# Tuning a minibinder against a response regulator

The binder covered a mostly helical patch on a response regulator. One target helix offered hydrophobic side chains bordered by acidic ones, and a neighbouring loop and the start of another helix completed the surface.

Target sequence: MNHATAHARILLVEDNDAIRLMTTDILSDEGYTVVAAEDAEVALQQLQNLPVFDLLLSDICLPGMNGRDLADNARVLYPSLPIVFMTGFAGAASARKDFLASGMRLLTKPFTLRDLLDTVRTSL

Starting minibinder, 69 residues: QIFSDEAVELWRRVFREFRRRMEGISLVSVVQAFEKLFKKFLENGEPPTEEEGREFLEKFLEEQKRKQQ

Modelled complex:
């Protein structure tokens, strides 16, 4: 692990409790600081707190607010914030054209633990 | 509360031991496996031992190998 990213702060937004807990543990074991949110409202509250985040890792399908809308709000606060969306096949197909130009990346479900770790590492 | 502090700590020890071997497996499959493990033991009123967790994960890994072939 690169020393410059050893303590990167990740905001994880995932509404499934088991996936949120597992993803948090995987990323924390890599040395990242993970703050987890179960929905977009909690995520937006966390984005206003210090210290700032180095990555937004969010499910695209969230209750209430679309993950795309969450990302747009995050970019108002932090215009250069790297963003990775976890998305299903249908969401990935519809989002590809719009997402590539904005420094936003897609992690298509189902993805492996390796895919998750590699995507996070290369987005920092 | 689905998982007690003891179960979470056991999961962390067992997961750390098996993490590299599970890197090629989908996150959802790993999550489902752990949910199945803990659901079985929660019904019995006792968390799995570290050894029961290892045996479960060894079987899970063998099943994943067969599916990849």
């Amino acid at each position: 692990m690169n020393h410059a990213t050893a303590h990167a702060r990740i905001l994880l937004v995932e509404d499934n409790d088991a996936i949120r807990l597992m993803t948090t543990d995987i990323l924390s074991d890599e040395g990242y600081t993970v703050v987890a949110a179960e929905d977009a409202e909690v995520a937006l509250q966390q984005l206003q707190n210090l210290p700032v985040f180095d990555l937004l890792l969010s499910d695209i399908c969230l209750p209430g607010m679309n993950g795309r809308d969450l990302a747009d709000n995050a970019r108002v606060l932090y215009p250069s914030l790297p963003i990775v969306f976890m998305t299903g096949f249908a969401g990935a197909a519809s989002a590809r054209k719009d997402f590539l130009a904005s420094g936003m990346r897609l992690l298509t479900k189902p993805f492996t633990l390796r895919d998750l770790l590699d995507t996070v590492r290369t987005s920092l | 509360q689905i998982f007690s502090d003891e179960a979470v700590e056991l999961w962390r020890r067992v997961f750390r031991e098996f993490r590299r071997r599970m890197e090629g497996i989908s996150l959802v499959s790993v999550v489902q496996a752990f949910e199945k493990l803990f659901k079985k033991f929660l019904e019995n009123g006792e968390p799995p031992t570290e050894e029961e967790g290892r045996e479960f994960l060894e079987k899970f890994l063998e099943e994943q190998k067969r599916k990849q072939q």

All structures and binding changes described here were computed, not measured. Each mutant was built on the best design so far, called the template, and mutations always refer to the binder.

## Helix 1 and the loop after it

The first mutant was F15M/R19V. Binder Phe15 had rested on target Ile26 and Leu113, while Arg19 had formed salt bridges with target Asp29 and Glu30. The predicted interaction lost strength against the template. Met15 shifted to target Met22, and Val19 only grazed the surface. Losing a positive charge beside two carboxylates probably hurt, though the loss of the ring may have contributed.

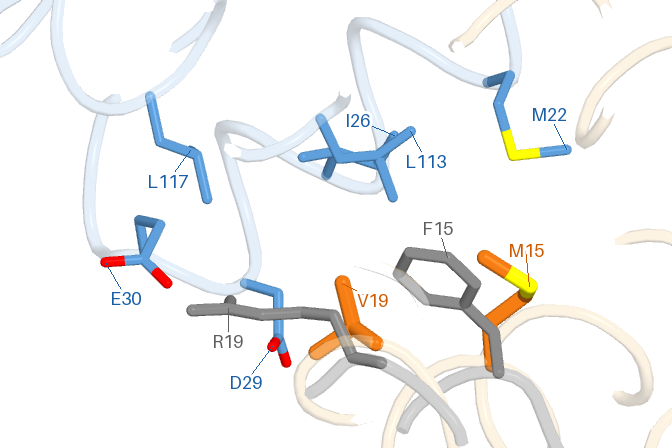
R19V and F15M near target Met22, Ile26, Asp29 and Glu30, with old side chains gray, new ones orange and target residues blue. Throughout, dashed lines are the polar contacts of just the one model drawn; the description keeps to bonds found in a majority of the models.

Next came F15L/R19K/E23Y/V28W, which revisited both positions and added two. Binder Glu23 had made backbone hydrogen bonds with target Leu113 and Arg114, and Val28 had no stable partner. Predicted affinity was on a par with the template, which was kept. Lys19 preserved both salt bridges, Leu15 met target Met22, Asp25 and Ile26, Tyr23 hydrogen-bonded to target Glu30, and Trp28 reached target Ile19 and Lys109 through Phe111. The extra contacts brought no net benefit.

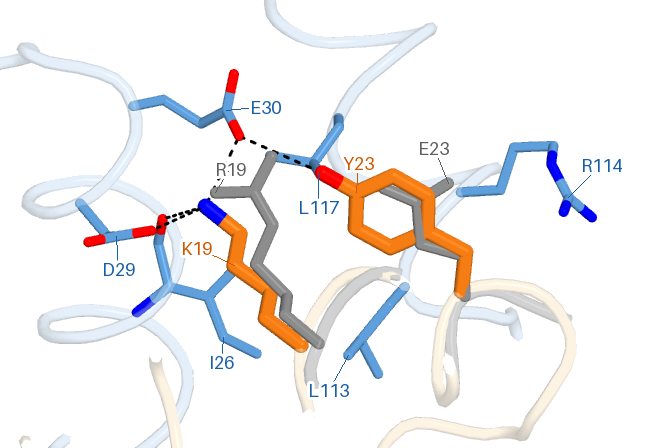
R19K and E23Y beside target Asp29, Glu30, Arg114 and Leu117.

In S26T/P48M, binder Ser26 had only brushed the target from Pro110 to Leu113, and Pro48 had made no lasting contact. The modelled complex strengthened, and this mutant became the template. Thr26 settled against target Pro110 and Phe111, binder Phe34 picked up target Leu21, and Met48 found no partner. Threonine's extra methyl group plausibly improved the fit, but neither mutation was tested alone.

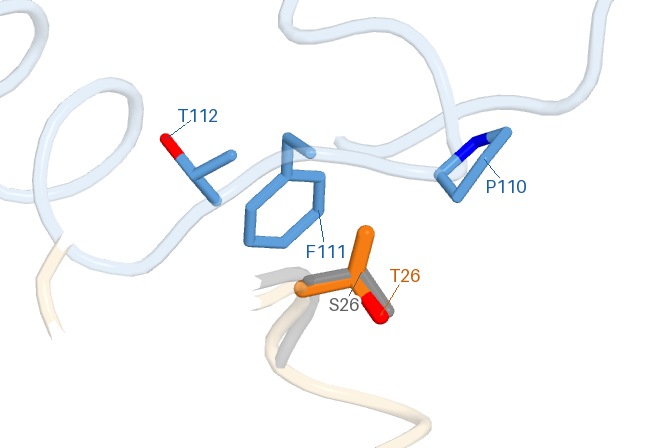
S26T beside target Pro110, Phe111 and Thr112.

R12E/E23D/I25F/F34G followed. Binder Arg12 had paired with target Asp25, Glu23 and Ile25 had bonded to the target backbone, and Phe34 had covered target Leu21 and Met22. The computed interaction was far weaker than the template's. The backbone bonds survived, but Glu12 put a negative charge beside target Asp25, and Gly34 had no side chain to pack. Repulsion and lost hydrophobic contact were the likely causes, perhaps along with glycine loosening the helix.

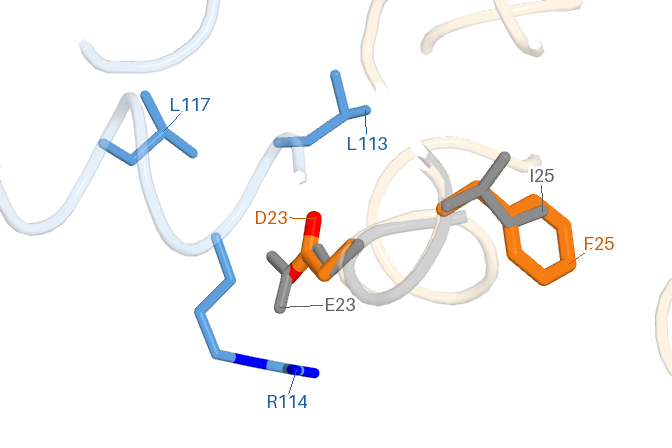
E23D and I25F near target Leu113, Arg114 and Leu117.

## The charged rim and outlying positions

D5E lengthened binder Asp5, which had no steady contact with the target. Predicted affinity stayed about level, so the template stood. Glu5 had the same charge and likewise engaged nothing.

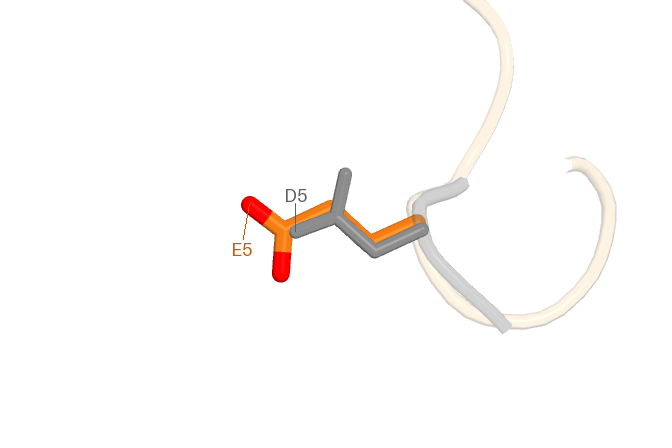
D5E, with no target residue close enough to draw.

G24D replaced a binder loop glycine that had skimmed target Thr112 and Arg114. The modelled complex held much as before, and the mutation was not kept. Binder Asp24 and Glu23 both gained salt bridges to target Arg114. Such pairs may barely repay the cost of shedding water, and the loop may also have preferred glycine's flexibility.

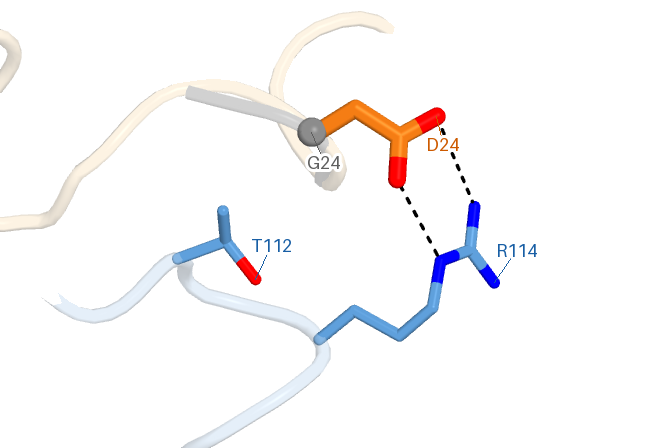
G24D beside target Thr112 and Arg114.

Then came F15Y/R19K/E23L/K39E. In the template, Phe15 touched target Ile26, Arg19 paired with target Glu30, Glu23 lay against target Arg114, and Lys39 had no partner. The predicted interaction gained strength, and all four mutations were carried forward. Tyr15 reached target Asp29 as well as Ile26, Lys19 bridged target Asp29 and Glu30, Leu23 stayed on target Arg114, and Glu39 remained unengaged. A better fit to the acidic rim was one possible reason, although Lys19 had also appeared in a neutral mutant and no single change could be credited.

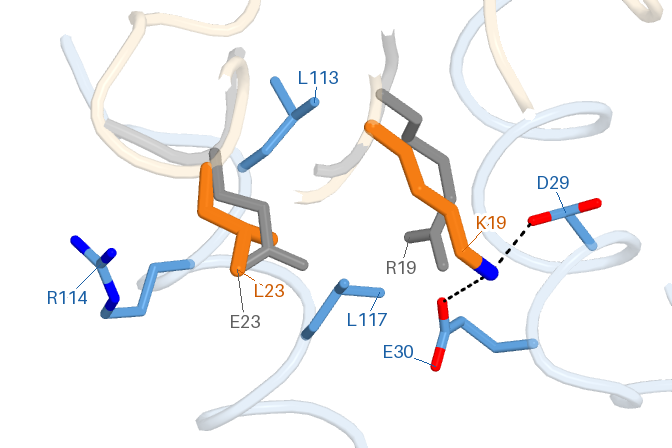
E23L and R19K near target Asp29, Glu30 and Arg114.

E50L changed Glu50 in binder helix 3, which had no regular target contact. The binder showed parity with the template in computed affinity, and the mutation was dropped. Leu50 found nothing on the target to pack against.

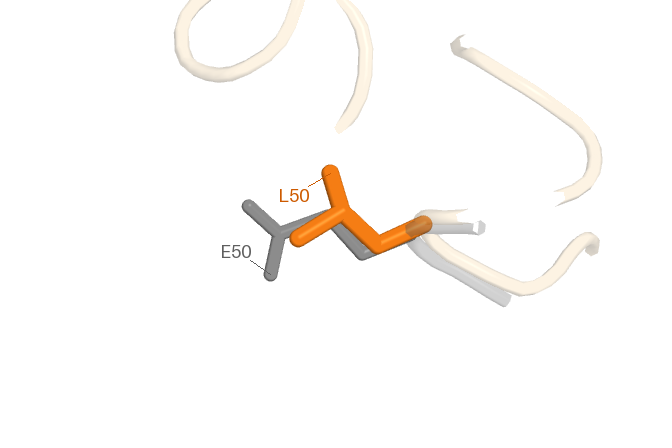
E50L, with no target residue within drawing range.

L23Q altered binder Leu23, which had leaned on target Arg114 and bonded to its backbone. The complex was predicted to stay about as strong, leaving the template unchanged. Gln23 made the same contacts, suggesting that the backbone mattered more here than side-chain polarity.

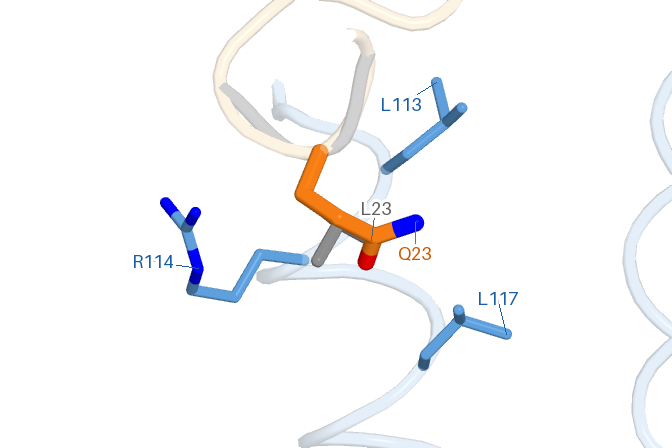
L23Q near target Leu113, Arg114 and Leu117.

## Helix 2 and the hydrophobic patch

F38V shrank binder Phe38, which had made no persistent target contact. The modelled interaction gained strength, making this the new template. Val38 did not engage the target either, so the contacts did not explain the gain.

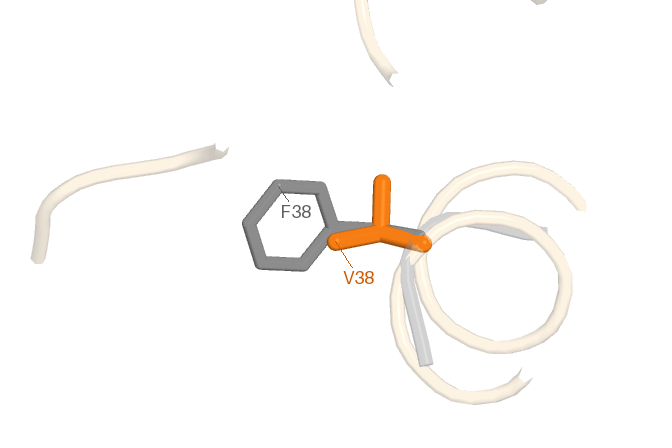
F38V, with no target residue near enough to show.

V31A trimmed binder Val31, which had sat on target Ala18, Ile19 and Met22. Expected affinity roughly matched the template's, and valine was retained. Ala31 lost target Met22 but kept the other two, while binder Leu27 gained target Ile19, possibly compensating.

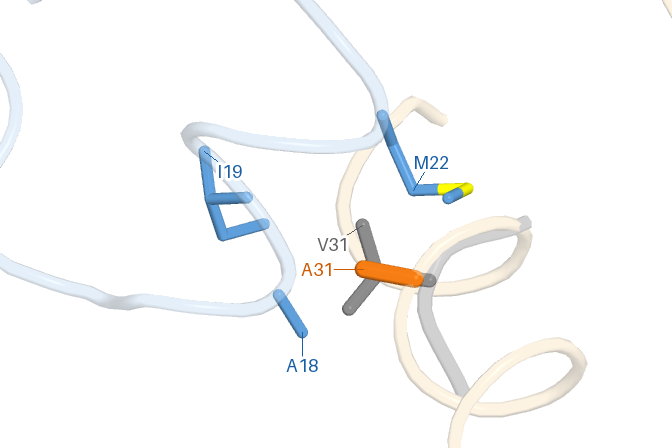
V31A against target Ala18, Ile19 and Met22.

F34Y added a hydroxyl to the binder ring lying over target Leu21 and Met22. The modelled complex weakened. Tyr34 kept both contacts, but binder Gln1 and Phe3 stopped packing against target Asp17, and Phe3 also left target Ala18. The hydroxyl may have suited this greasy spot poorly and nudged the binder's N-terminus aside.

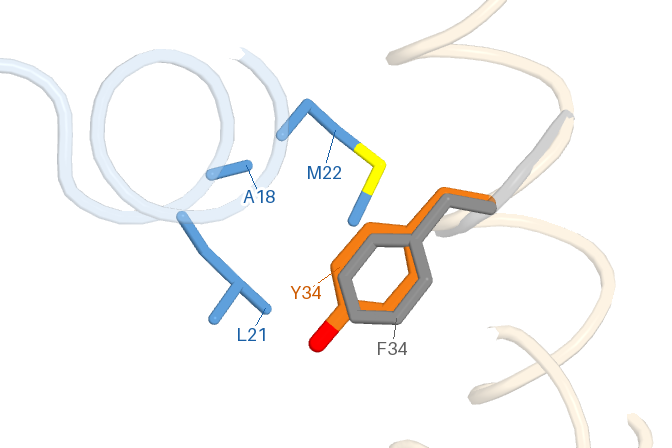
F34Y against target Ala18, Leu21 and Met22.

Y15T/R16K/V30P/F34W involved two helices. Tyr15 had touched target Ile26, Arg16 had paired with target Asp29, Val30 had met target Leu113, and Phe34 had covered target Leu21 and Met22. The predicted interaction lost a great deal of strength. No reliable binding pose emerged, so new contacts could not be read. Proline inside helix 2 was a natural suspect, but the bulky tryptophan or either helix 1 change could have shared the blame.

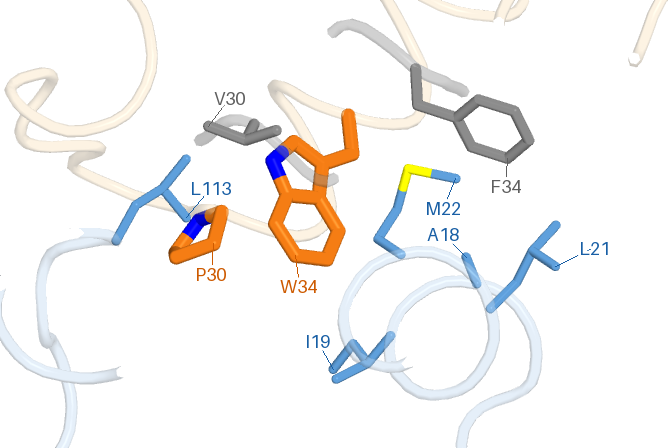
F34W and V30P laid onto the earlier design's pose, near target Leu21, Met22 and Leu113.

## The margins of the hydrophobic patch

M22H replaced the binder's own Met22, which had only just reached target Leu113. Computed affinity fell relative to the template. His22 made similarly faint contact, while binder Tyr15 lost target Ile26 and binder Ile25 gained packing against target Leu113. The rigid, polar ring may have disturbed its neighbours.

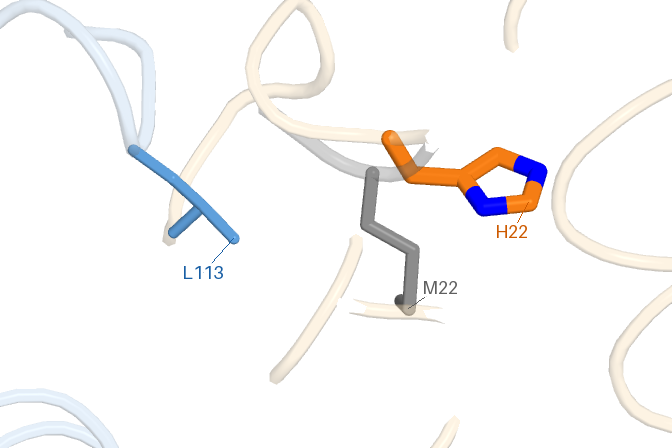
M22H beside target Leu113.

In F3Y/L23Y, binder Phe3 had covered target Asp17, Ala18 and Leu21, and Leu23 had rested on target Arg114. The modelled complex held about as before, and the template stayed. Tyr23 added a hydrogen bond to target Glu30 and contact with target Leu117, whereas Tyr3 lost target Asp17 and binder Val8 lost target Leu21. These changes either cancelled or mattered little.

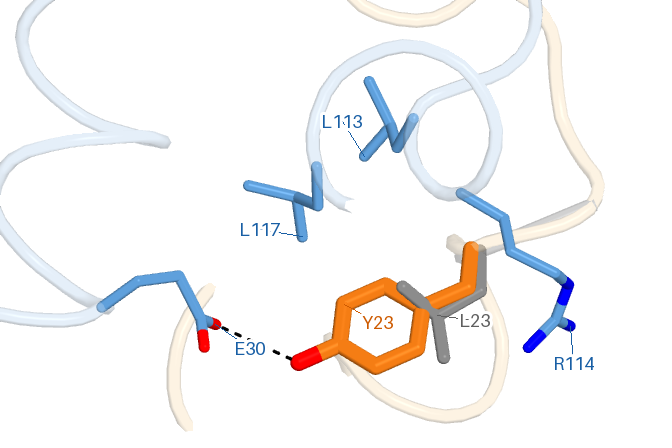
L23Y near target Glu30, Leu113, Arg114 and Leu117.

F34I put a branched side chain in place of the binder ring over target Leu21 and Met22. The predicted interaction lost strength against the template. Ile34 reached only target Met22, and binder Gln1, Phe3 and Val8 each lost some packing. Isoleucine was probably too short to span the patch.

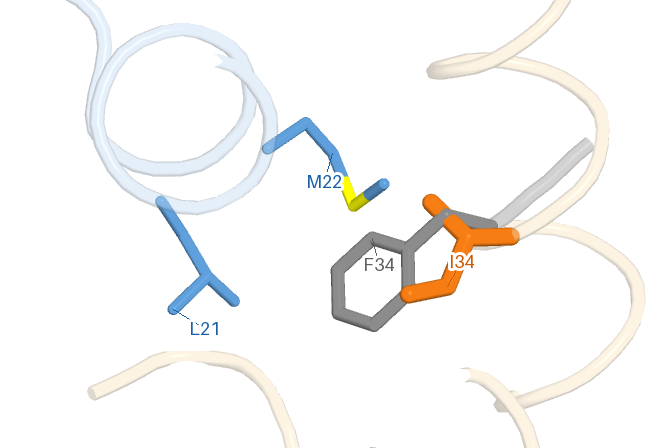
F34I against target Leu21 and Met22.

## The interface as a whole

The best design carried F15Y/R19K/E23L/S26T/F38V/K39E/P48M. It was predicted to bind far better than the starting design, with a confidently modelled interface.

Final sequence: QIFSDEAVELWRRVYREFKRRMLGITLVSVVQAFEKLVEKFLENGEPMTEEEGREFLEKFLEEQKRKQQ

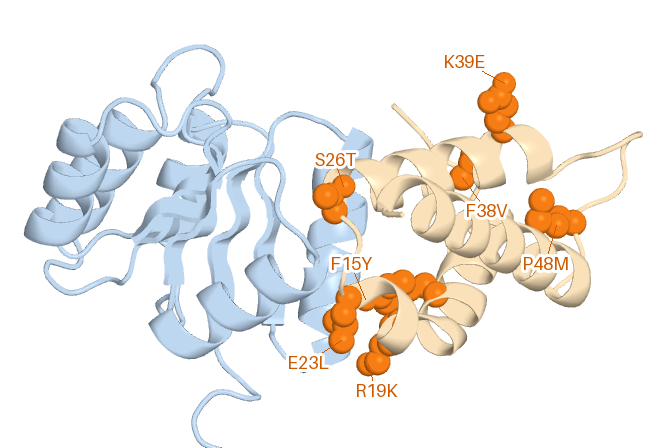
The final complex, with the target pale blue, the binder pale orange and side chains that differ from the start as orange spheres.

The predictions favored positive side chains at binder positions 12, 16 and 19, facing target Asp25, Asp29 and Glu30, with an aromatic ring at position 15 over target Ile26. Binder Phe3, Val8, Trp11, Val31 and Phe34 covered the hydrophobic patch around target Leu21 and Met22. Phenylalanine at 34 outperformed both tyrosine and isoleucine, whereas position 31 tolerated alanine.

Along target Pro110 to Arg114, the models favored backbone hydrogen bonds from binder positions 23, 25 and 27, supported by packing from binder Thr26, Leu27 and Val30. Position 23 accepted varied side chains. Valine was preferred to phenylalanine at 38 without any direct contact.

The predictions argued against replacing binder Phe34 or putting histidine at 22. With less certainty, since these came in combinations, they also disfavored an acid at 12, a small neutral residue at 19, and glycine or proline in helix 2.